Biochemist: The target is bacterial aspartate 1-decarboxylase, with this sequence: MLRQFLMAKIHGGTVTRCDLNYEGSCGLGEELLQASGIRPLEKVLVLNVSTGNRLETYAIRSATRGEIALNGAAARYASPGDKVIIIAFAILSDSEIATHRARILILNDRNQIKSAKLQRVSAR

The starting antibody Fv, with its heavy chain (HC) and light chain (LC) each numbered sequentially, is: VH: EVQLQESGPSLVKPSQTLSLTCSVTGVSVNFNLWNWIRKFPGNKFEYMGYILPKGKTSYNPSLKSRISFTRDTSKNQFYLKLNSVTTEDTATYYCAINNLDIWGAGTTVTVSS VL: DVVMTQSPVSLPVSLGDQASISCRSSQSLEDPLGDYQLHWFLQKPGQSPKLLIYKLSDRLSGVPDRFSGSGSGTDFTFKISRVEAEDLGVYFCFQDYTDHDTFGGGTKLEIK

Backbone model:
């Protein structure tokens, strides 16, 4: 049986850039990609805490450290300065659930990681 | 490519307000996080603070009573004001993007009578 | 604020020598994932500062492999394995782990 679980949650991100004319959808700096385990082209859900909007898109690598960008059509769903939650999900087999650890990151206003934890799937 | 350039007076009298401009090319100042940093004689850097895309600011506590940042998106510039300067504010002032990824070349300001 | 203490203040070298610069922080710079938020930059005379190494040991693109960073806890080291003339200038450590960046006092690398 395959089940979908939280893989990564980036909480408190500040949108730094919205560019209607740039390709890609959710640009993340290298540190956020590495810490979250999210890879370029991976599907992400972006929840805009400031507006209540949500969108599904894919991650790309941003060359600029500390950047969270919403580009192309995704730029319609946010403004620079908005607070977002970025979520990725994993599809796990039953044998993978027990060793799975979700990565939960909390950012400051500069998109630096200020809190991180690895959360197990609860028994039962 | 992002480029930053500081400009302003090279000489300011004590008790006056220092006003500096950072001109940005390659990206809108409405994007990203923008910083001011200064270097005193003797190579001592001091982080002064930042401004966020919606205009929210964060200042070094040691400067908080005297400092303000603003921006002008139509000119693609952001600004430093430092009130009530003394000779101890003599420094080279830099602007920088995000987590200090790219800096301007700096502008030297002398505070003297 | 996190105090960054850098030594030596001046480091005279001959070309081809190894150079070693120390930086100490008043508190740990290790984030919850085990990465150190300690960085190194160089300011050459008349130029803007340029980041060389970020997160302790990661060289930026275009930075020669003769530059390296290491450390743990509150003690950090920047090394140049073989100094070249283009390496002269003032080296700084800085931290951005807190909301308020702080900097080492600088080390001037100069010819004997």

Structural biologist: Every structure and binding effect we discuss is a computational prediction, not a measurement.

Biochemist: Is LC D101Q predicted to make this a better binder?

Structural biologist: No, a worse one. LC D101, in CDR-L3, forms a salt bridge with the target's R110. Glutamine has no charge, and the candidate cannot be placed on the target with confidence. The charge pair may help anchor the antibody, so the starting design remains the template.

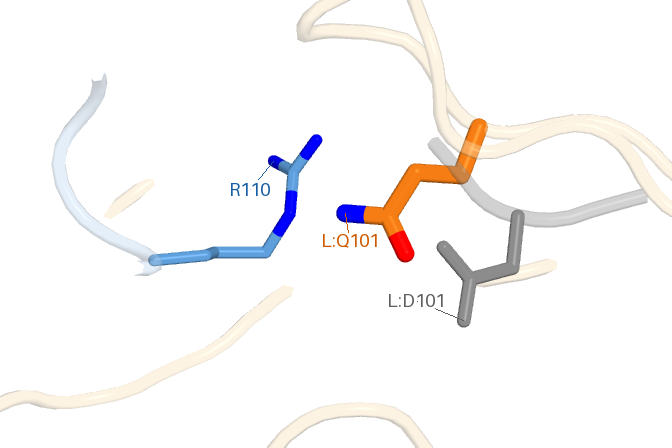
LC D101Q beside the target's R110, with the old side chain in gray, the new one in orange and target residues in blue. These views use one predicted model apiece and draw its polar contacts as dashes; only those that persist from model to model count as bonds in the text.

Biochemist: In which direction does HC N32Y push predicted binding?

Structural biologist: Sharply upward. The asparagine in CDR-H1 offers only a backbone hydrogen bond to the target's T16. Tyrosine keeps that, packs against T16, R17, T64 and E67, and hydrogen-bonds to R17 and E67. A large ring with a polar tip seems well suited to bridging these two stretches of the target. This becomes the template.

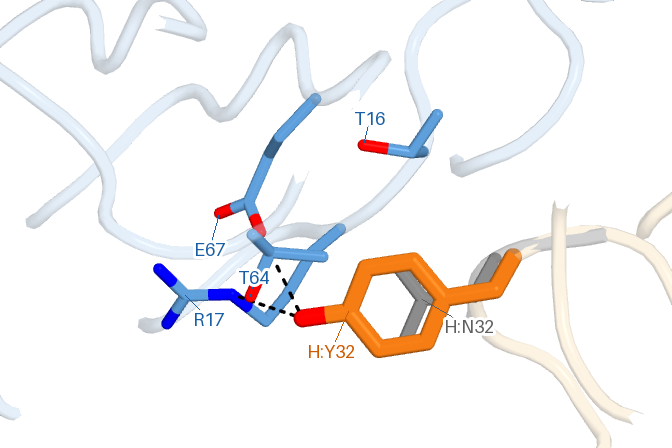
HC N32Y with the target's T16, R17, T64 and E67.

Biochemist: How would you classify LC L33F: affinity-enhancing, affinity-reducing or neutral?

Structural biologist: Affinity-reducing, by prediction. This CDR-L1 leucine lies against the target's A35, I113 and A116. Phenylalanine retains those and reaches L105 too, so the contacts do not explain the loss. The rigid ring may fit awkwardly, and the template keeps leucine.

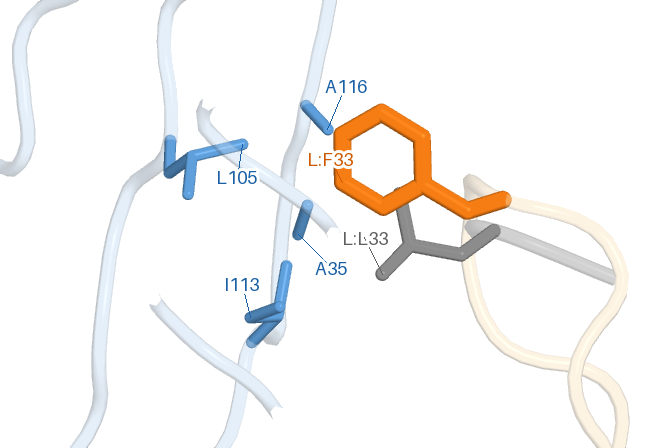
LC L33F with the target's A35, L105, I113 and A116.

Biochemist: Does HC F31L + HC Y50A + LC D31L improve predicted binding?

Structural biologist: No, it makes it far worse. In the template, HC F31 in CDR-H1 covers the target's R17, C18 and P80, HC Y50 in CDR-H2 rests against R110, and LC D31 in CDR-L1 grazes I113. The candidate has no reliable binding position. Removing both aromatic rings could be responsible, but the mutations cannot be judged separately. None is kept.

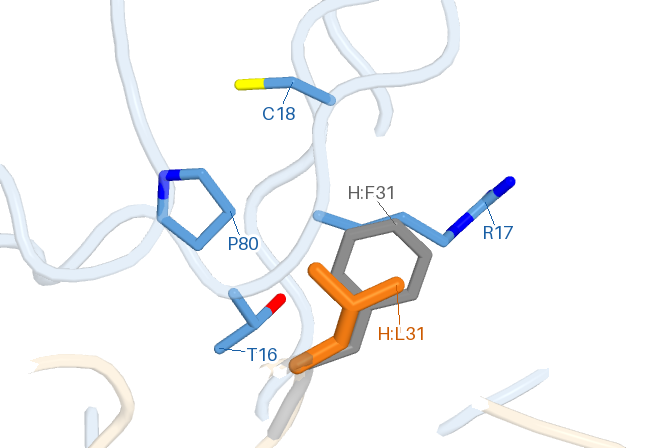
HC F31L, one of this candidate's mutations, with the target's T16, R17, C18 and P80.

Biochemist: Which way does HC F31M + HC P53S + LC P32I move the prediction?

Structural biologist: Steeply downward. Methionine keeps the target's R17 and P80 but loses C18. In CDR-H2, serine hydrogen-bonds to the backbone of P80 and G81, where proline packed. In CDR-L1, isoleucine touches A116 instead of K114 and S115. Elsewhere, HC Y32 loses its R17 hydrogen bond and T64 contact, and HC Y50 leaves R110, which finds other partners. Replacing both prolines may reshape the loops, though no single mutation can be blamed. The template stands.

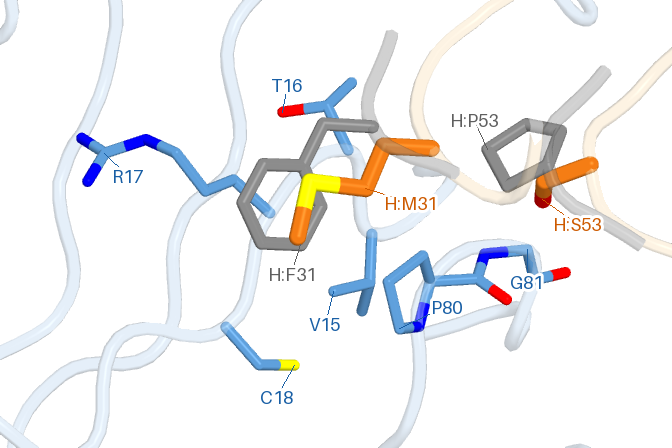
HC F31M + HC P53S with the target's V15, T16, R17, C18, P80 and G81.

Biochemist: Where does HC F31S fall: enhancing, reducing or neutral?

Structural biologist: Neutral, as modelled. Serine still touches the target's R17 but gives up C18 and P80, while HC K54 gains a hydrogen bond to S79. The ring is apparently dispensable here, which cautions against blaming its loss for the combined candidates' results. With nothing gained, the template keeps phenylalanine.

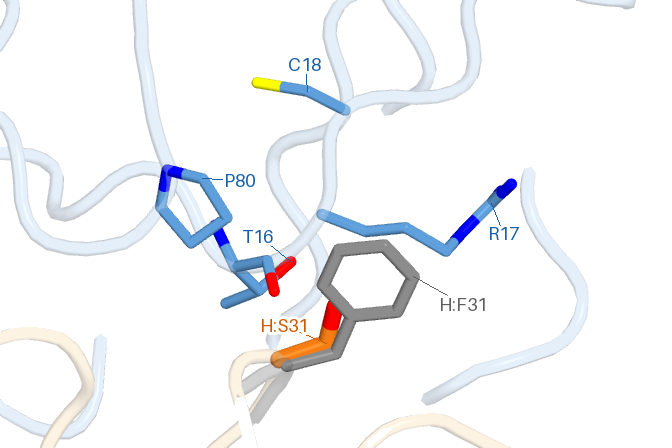
HC F31S with the target's T16, R17, C18 and P80.

Biochemist: Should we expect a better binder from HC L52A?

Structural biologist: No, a much worse one. This CDR-H2 leucine packs against the target's D109, whereas alanine makes no lasting contact. HC K54 also stops packing against D82. Leucine probably fills space that alanine leaves empty and may support the surrounding loop, so it stays.

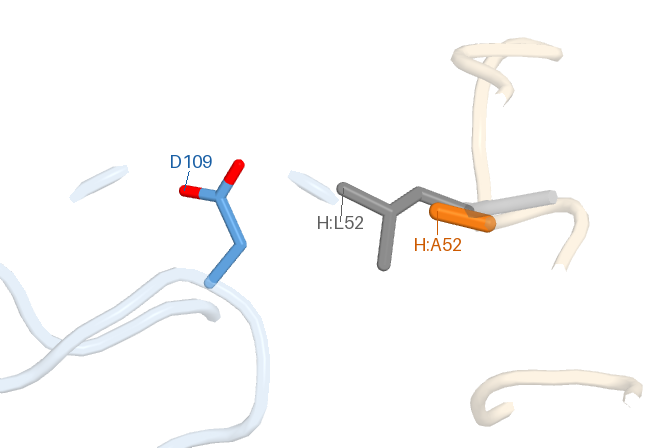
HC L52A with the target's D109.

Biochemist: In which direction does HC N99Q shift computed binding?

Structural biologist: Upward. The asparagine in CDR-H3 only brushes the target's R65 in this template. Glutamine packs against it and makes a backbone hydrogen bond, and neighboring HC N98 gains a hydrogen bond to the R65 backbone. The extra methylene plausibly lets the side chain lie along the arginine. This is the new template.

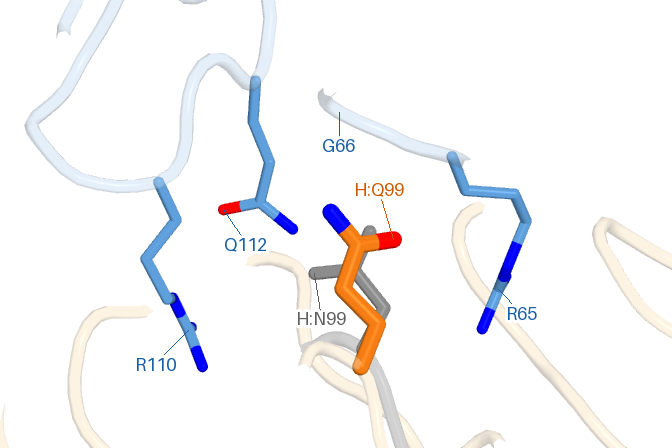
HC N99Q with the target's R65, G66, R110 and Q112.

Biochemist: How does HC F31K classify for predicted affinity?

Structural biologist: Strongly affinity-reducing. Lysine keeps only the contact with the target's R17. HC Y32 stops packing against E67, and HC N98 and Q99 lose their hydrogen bonds to R65. Serine gave up C18 and P80 at no cost, so the likelier problem is a long, positive side chain beside an arginine. The template is unchanged.

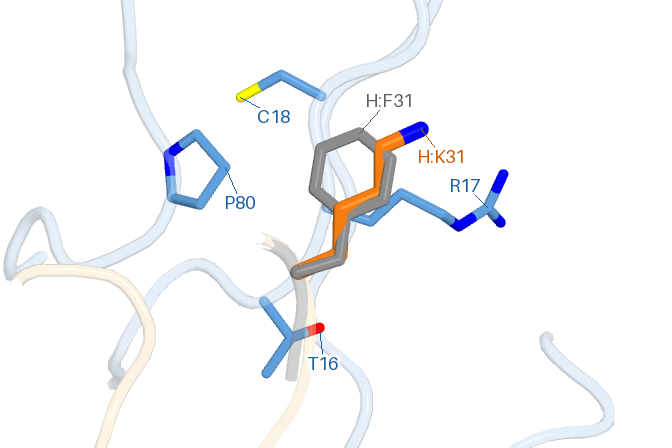
HC F31K with the target's T16, R17, C18 and P80.

Biochemist: Does HC K54H make for a better binder in the model?

Structural biologist: No, it is about the same. The CDR-H2 lysine touches the target's G81 and forms a salt bridge with D82, and histidine retains only G81. The HC N98 and Q99 hydrogen bonds to R65 disappear as well, so neither they nor this salt bridge look essential. Lysine stays in the template.

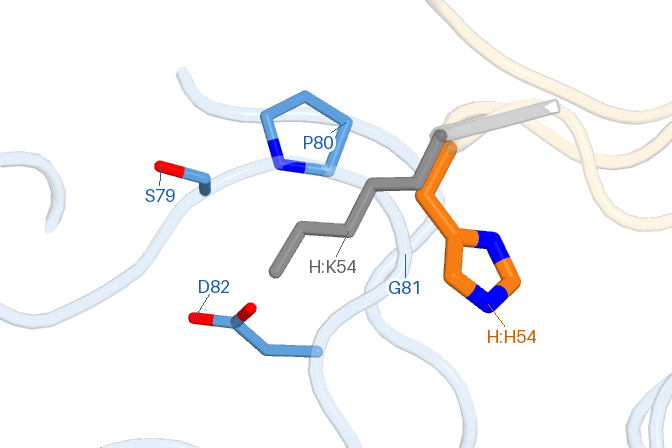
HC K54H with the target's S79, P80, G81 and D82.

Biochemist: Which way is HC N98D expected to push binding?

Structural biologist: Downward. The CDR-H3 asparagine hydrogen-bonds to the backbone of the target's R65. Aspartate only skims T64 and R65, forming no salt bridge, and HC Q99 loses its backbone bond. Those bonds vanished harmlessly in the previous candidate, so the cost may come from an unpaired negative charge at the interface. We keep asparagine.

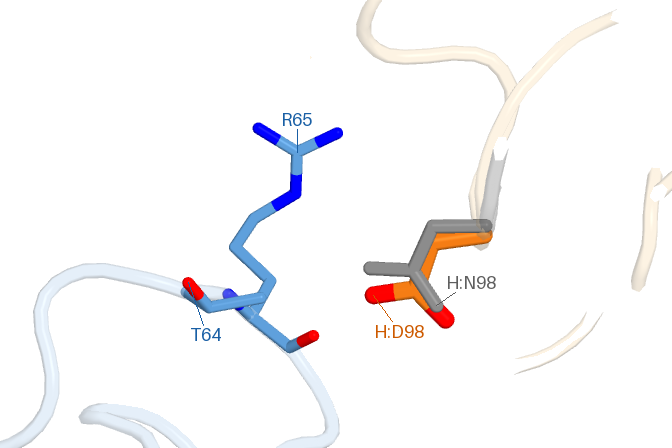
HC N98D with the target's T64 and R65.

Biochemist: Is HC L52F affinity-enhancing, affinity-reducing or neutral?

Structural biologist: Strongly affinity-reducing in the prediction. The ring contacts the target's T14 and G81 instead of D109. HC P53 and K54 lose their hold on G81, and HC K56 ends up near the target's like-charged K83. With alanine also faring badly, this site seems to need something of leucine's size and shape. The template holds.

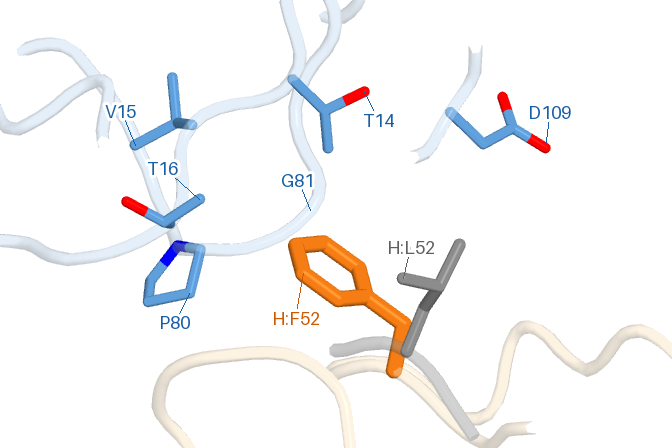
HC L52F with the target's T14, V15, T16, P80, G81 and D109.

Biochemist: Does LC D35W give a better predicted binder?

Structural biologist: Yes, it does. The CDR-L1 aspartate sits close to the target's E31, negative against negative. Tryptophan removes that pairing and packs along the helix at E31, Q34 and A35. Both the relief of repulsion and the added surface probably help. This candidate becomes the template.

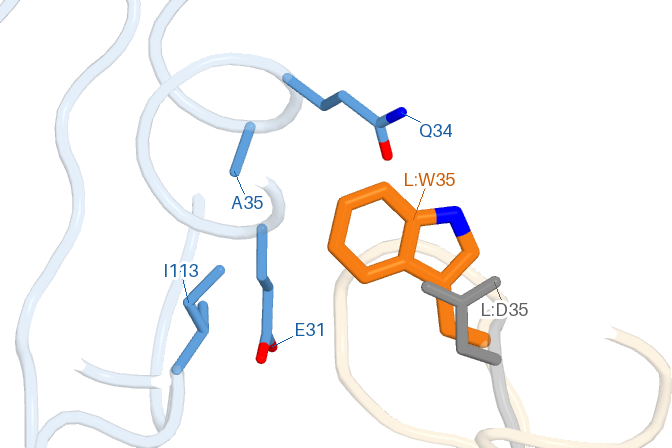
LC D35W with the target's E31, Q34, A35 and I113.

Biochemist: In which direction does HC L33F + LC L33V + LC D96R take predicted binding?

Structural biologist: Upward. In CDR-H1, phenylalanine packs against the target's R110 as leucine did. LC V33 keeps I113 but releases A35 and A116, while LC P32 gains I113. In CDR-L3, aspartate made backbone hydrogen bonds to R110 and Q112 and a further bond to Q112. Arginine keeps the Q112 backbone bond and packs against both residues, despite sharing R110's charge. Better packing may outweigh the repulsion, but no mutation can be credited alone. All three enter the template.

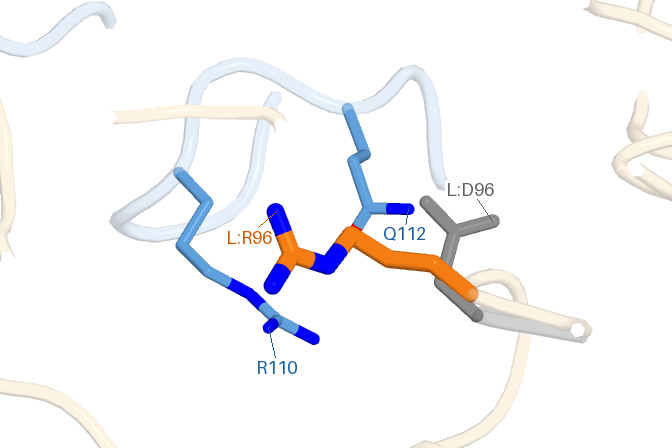
LC D96R, one of this candidate's mutations, with the target's R110 and Q112.

Biochemist: How would you classify HC F31V + HC Y50S + LC P32Q?

Structural biologist: As strongly affinity-reducing, by prediction. Valine keeps the target's R17 and P80 but loses C18, and serine hardly reaches R110, where tyrosine packed. LC P32 lay along I113 through A116, whereas glutamine touches S115 and hydrogen-bonds to the A116 backbone. LC K55 also loses its salt bridge with E31, and LC R96 its packing against R110 and Q112. Losing the tyrosine or proline may unsettle the fit, but neither is tested alone. The template stands.

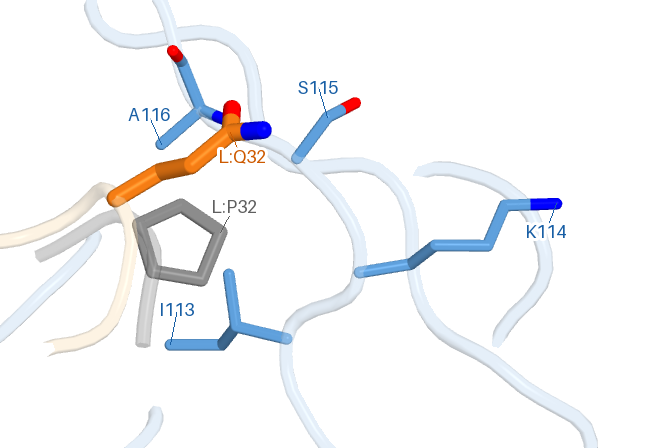
LC P32Q, one of this candidate's mutations, with the target's I113, K114, S115 and A116.

Biochemist: Is HC D101E predicted to improve the binder?

Structural biologist: No, it makes little difference. This CDR-H3 aspartate forms a salt bridge with the target's R65, while the longer glutamate makes only glancing contact with T64 and R65. That bridge may contribute little, or the retained charge may suffice. The template keeps aspartate.

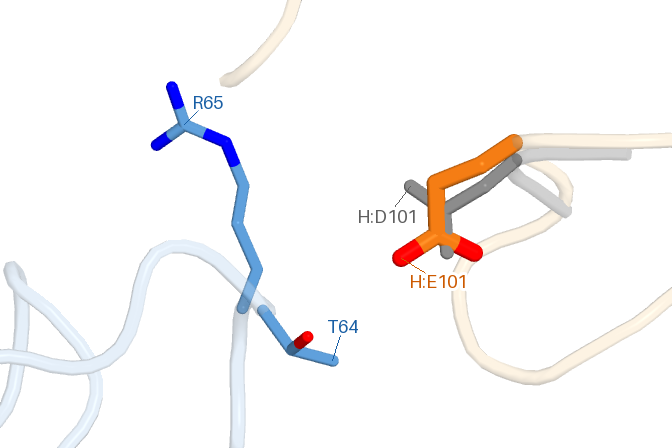
HC D101E with the target's T64 and R65.

Biochemist: Which design comes out best overall?

Structural biologist: The template carrying HC N32Y + HC L33F + HC N99Q + LC L33V + LC D35W + LC D96R. It is predicted to bind far better than the starting design, with a confidently modelled interface.

Its sequence is: VH: EVQLQESGPSLVKPSQTLSLTCSVTGVSVNFYFWNWIRKFPGNKFEYMGYILPKGKTSYNPSLKSRISFTRDTSKNQFYLKLNSVTTEDTATYYCAINQLDIWGAGTTVTVSS VL: DVVMTQSPVSLPVSLGDQASISCRSSQSLEDPVGWYQLHWFLQKPGQSPKLLIYKLSDRLSGVPDRFSGSGSGTDFTFKISRVEAEDLGVYFCFQRYTDHDTFGGGTKLEIK

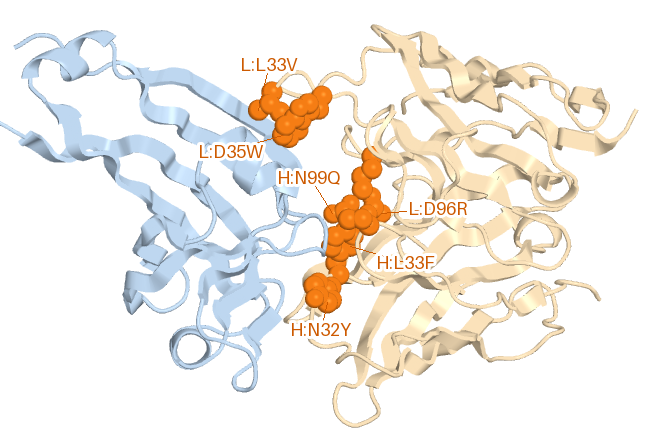
The whole final complex, with the target in pale blue, the binder in pale orange and side chains that differ from the start as orange spheres.

Biochemist: So what does this target want from a binder?

Structural biologist: The predictions favor tyrosine at HC 32, packing and hydrogen-bonding across the target's T16, R17, T64 and E67. They also favor leucine at HC 52 against D109, a neutral amide at HC 98 and glutamine at HC 99 beside R65, and tryptophan at LC 35 on the E31 helix. The target's R110 is best served by aspartate at LC 101. Around it and the nearby strand, HC F33, LC V33 and LC R96 are supported only as a set.

HC Y50, HC P53 and LC P32 are prudent to keep, although the evidence comes only from combined mutations. There is more latitude for serine at HC 31, histidine at HC 54 and glutamate at HC 101.

The predictions argue against lysine at HC 31, alanine or phenylalanine at HC 52, aspartate at HC 98, phenylalanine at LC 33 and removing the charge at LC 101. Added contacts and salt bridges do not reliably track the outcome, so each side chain has to be judged by how it fits its own site.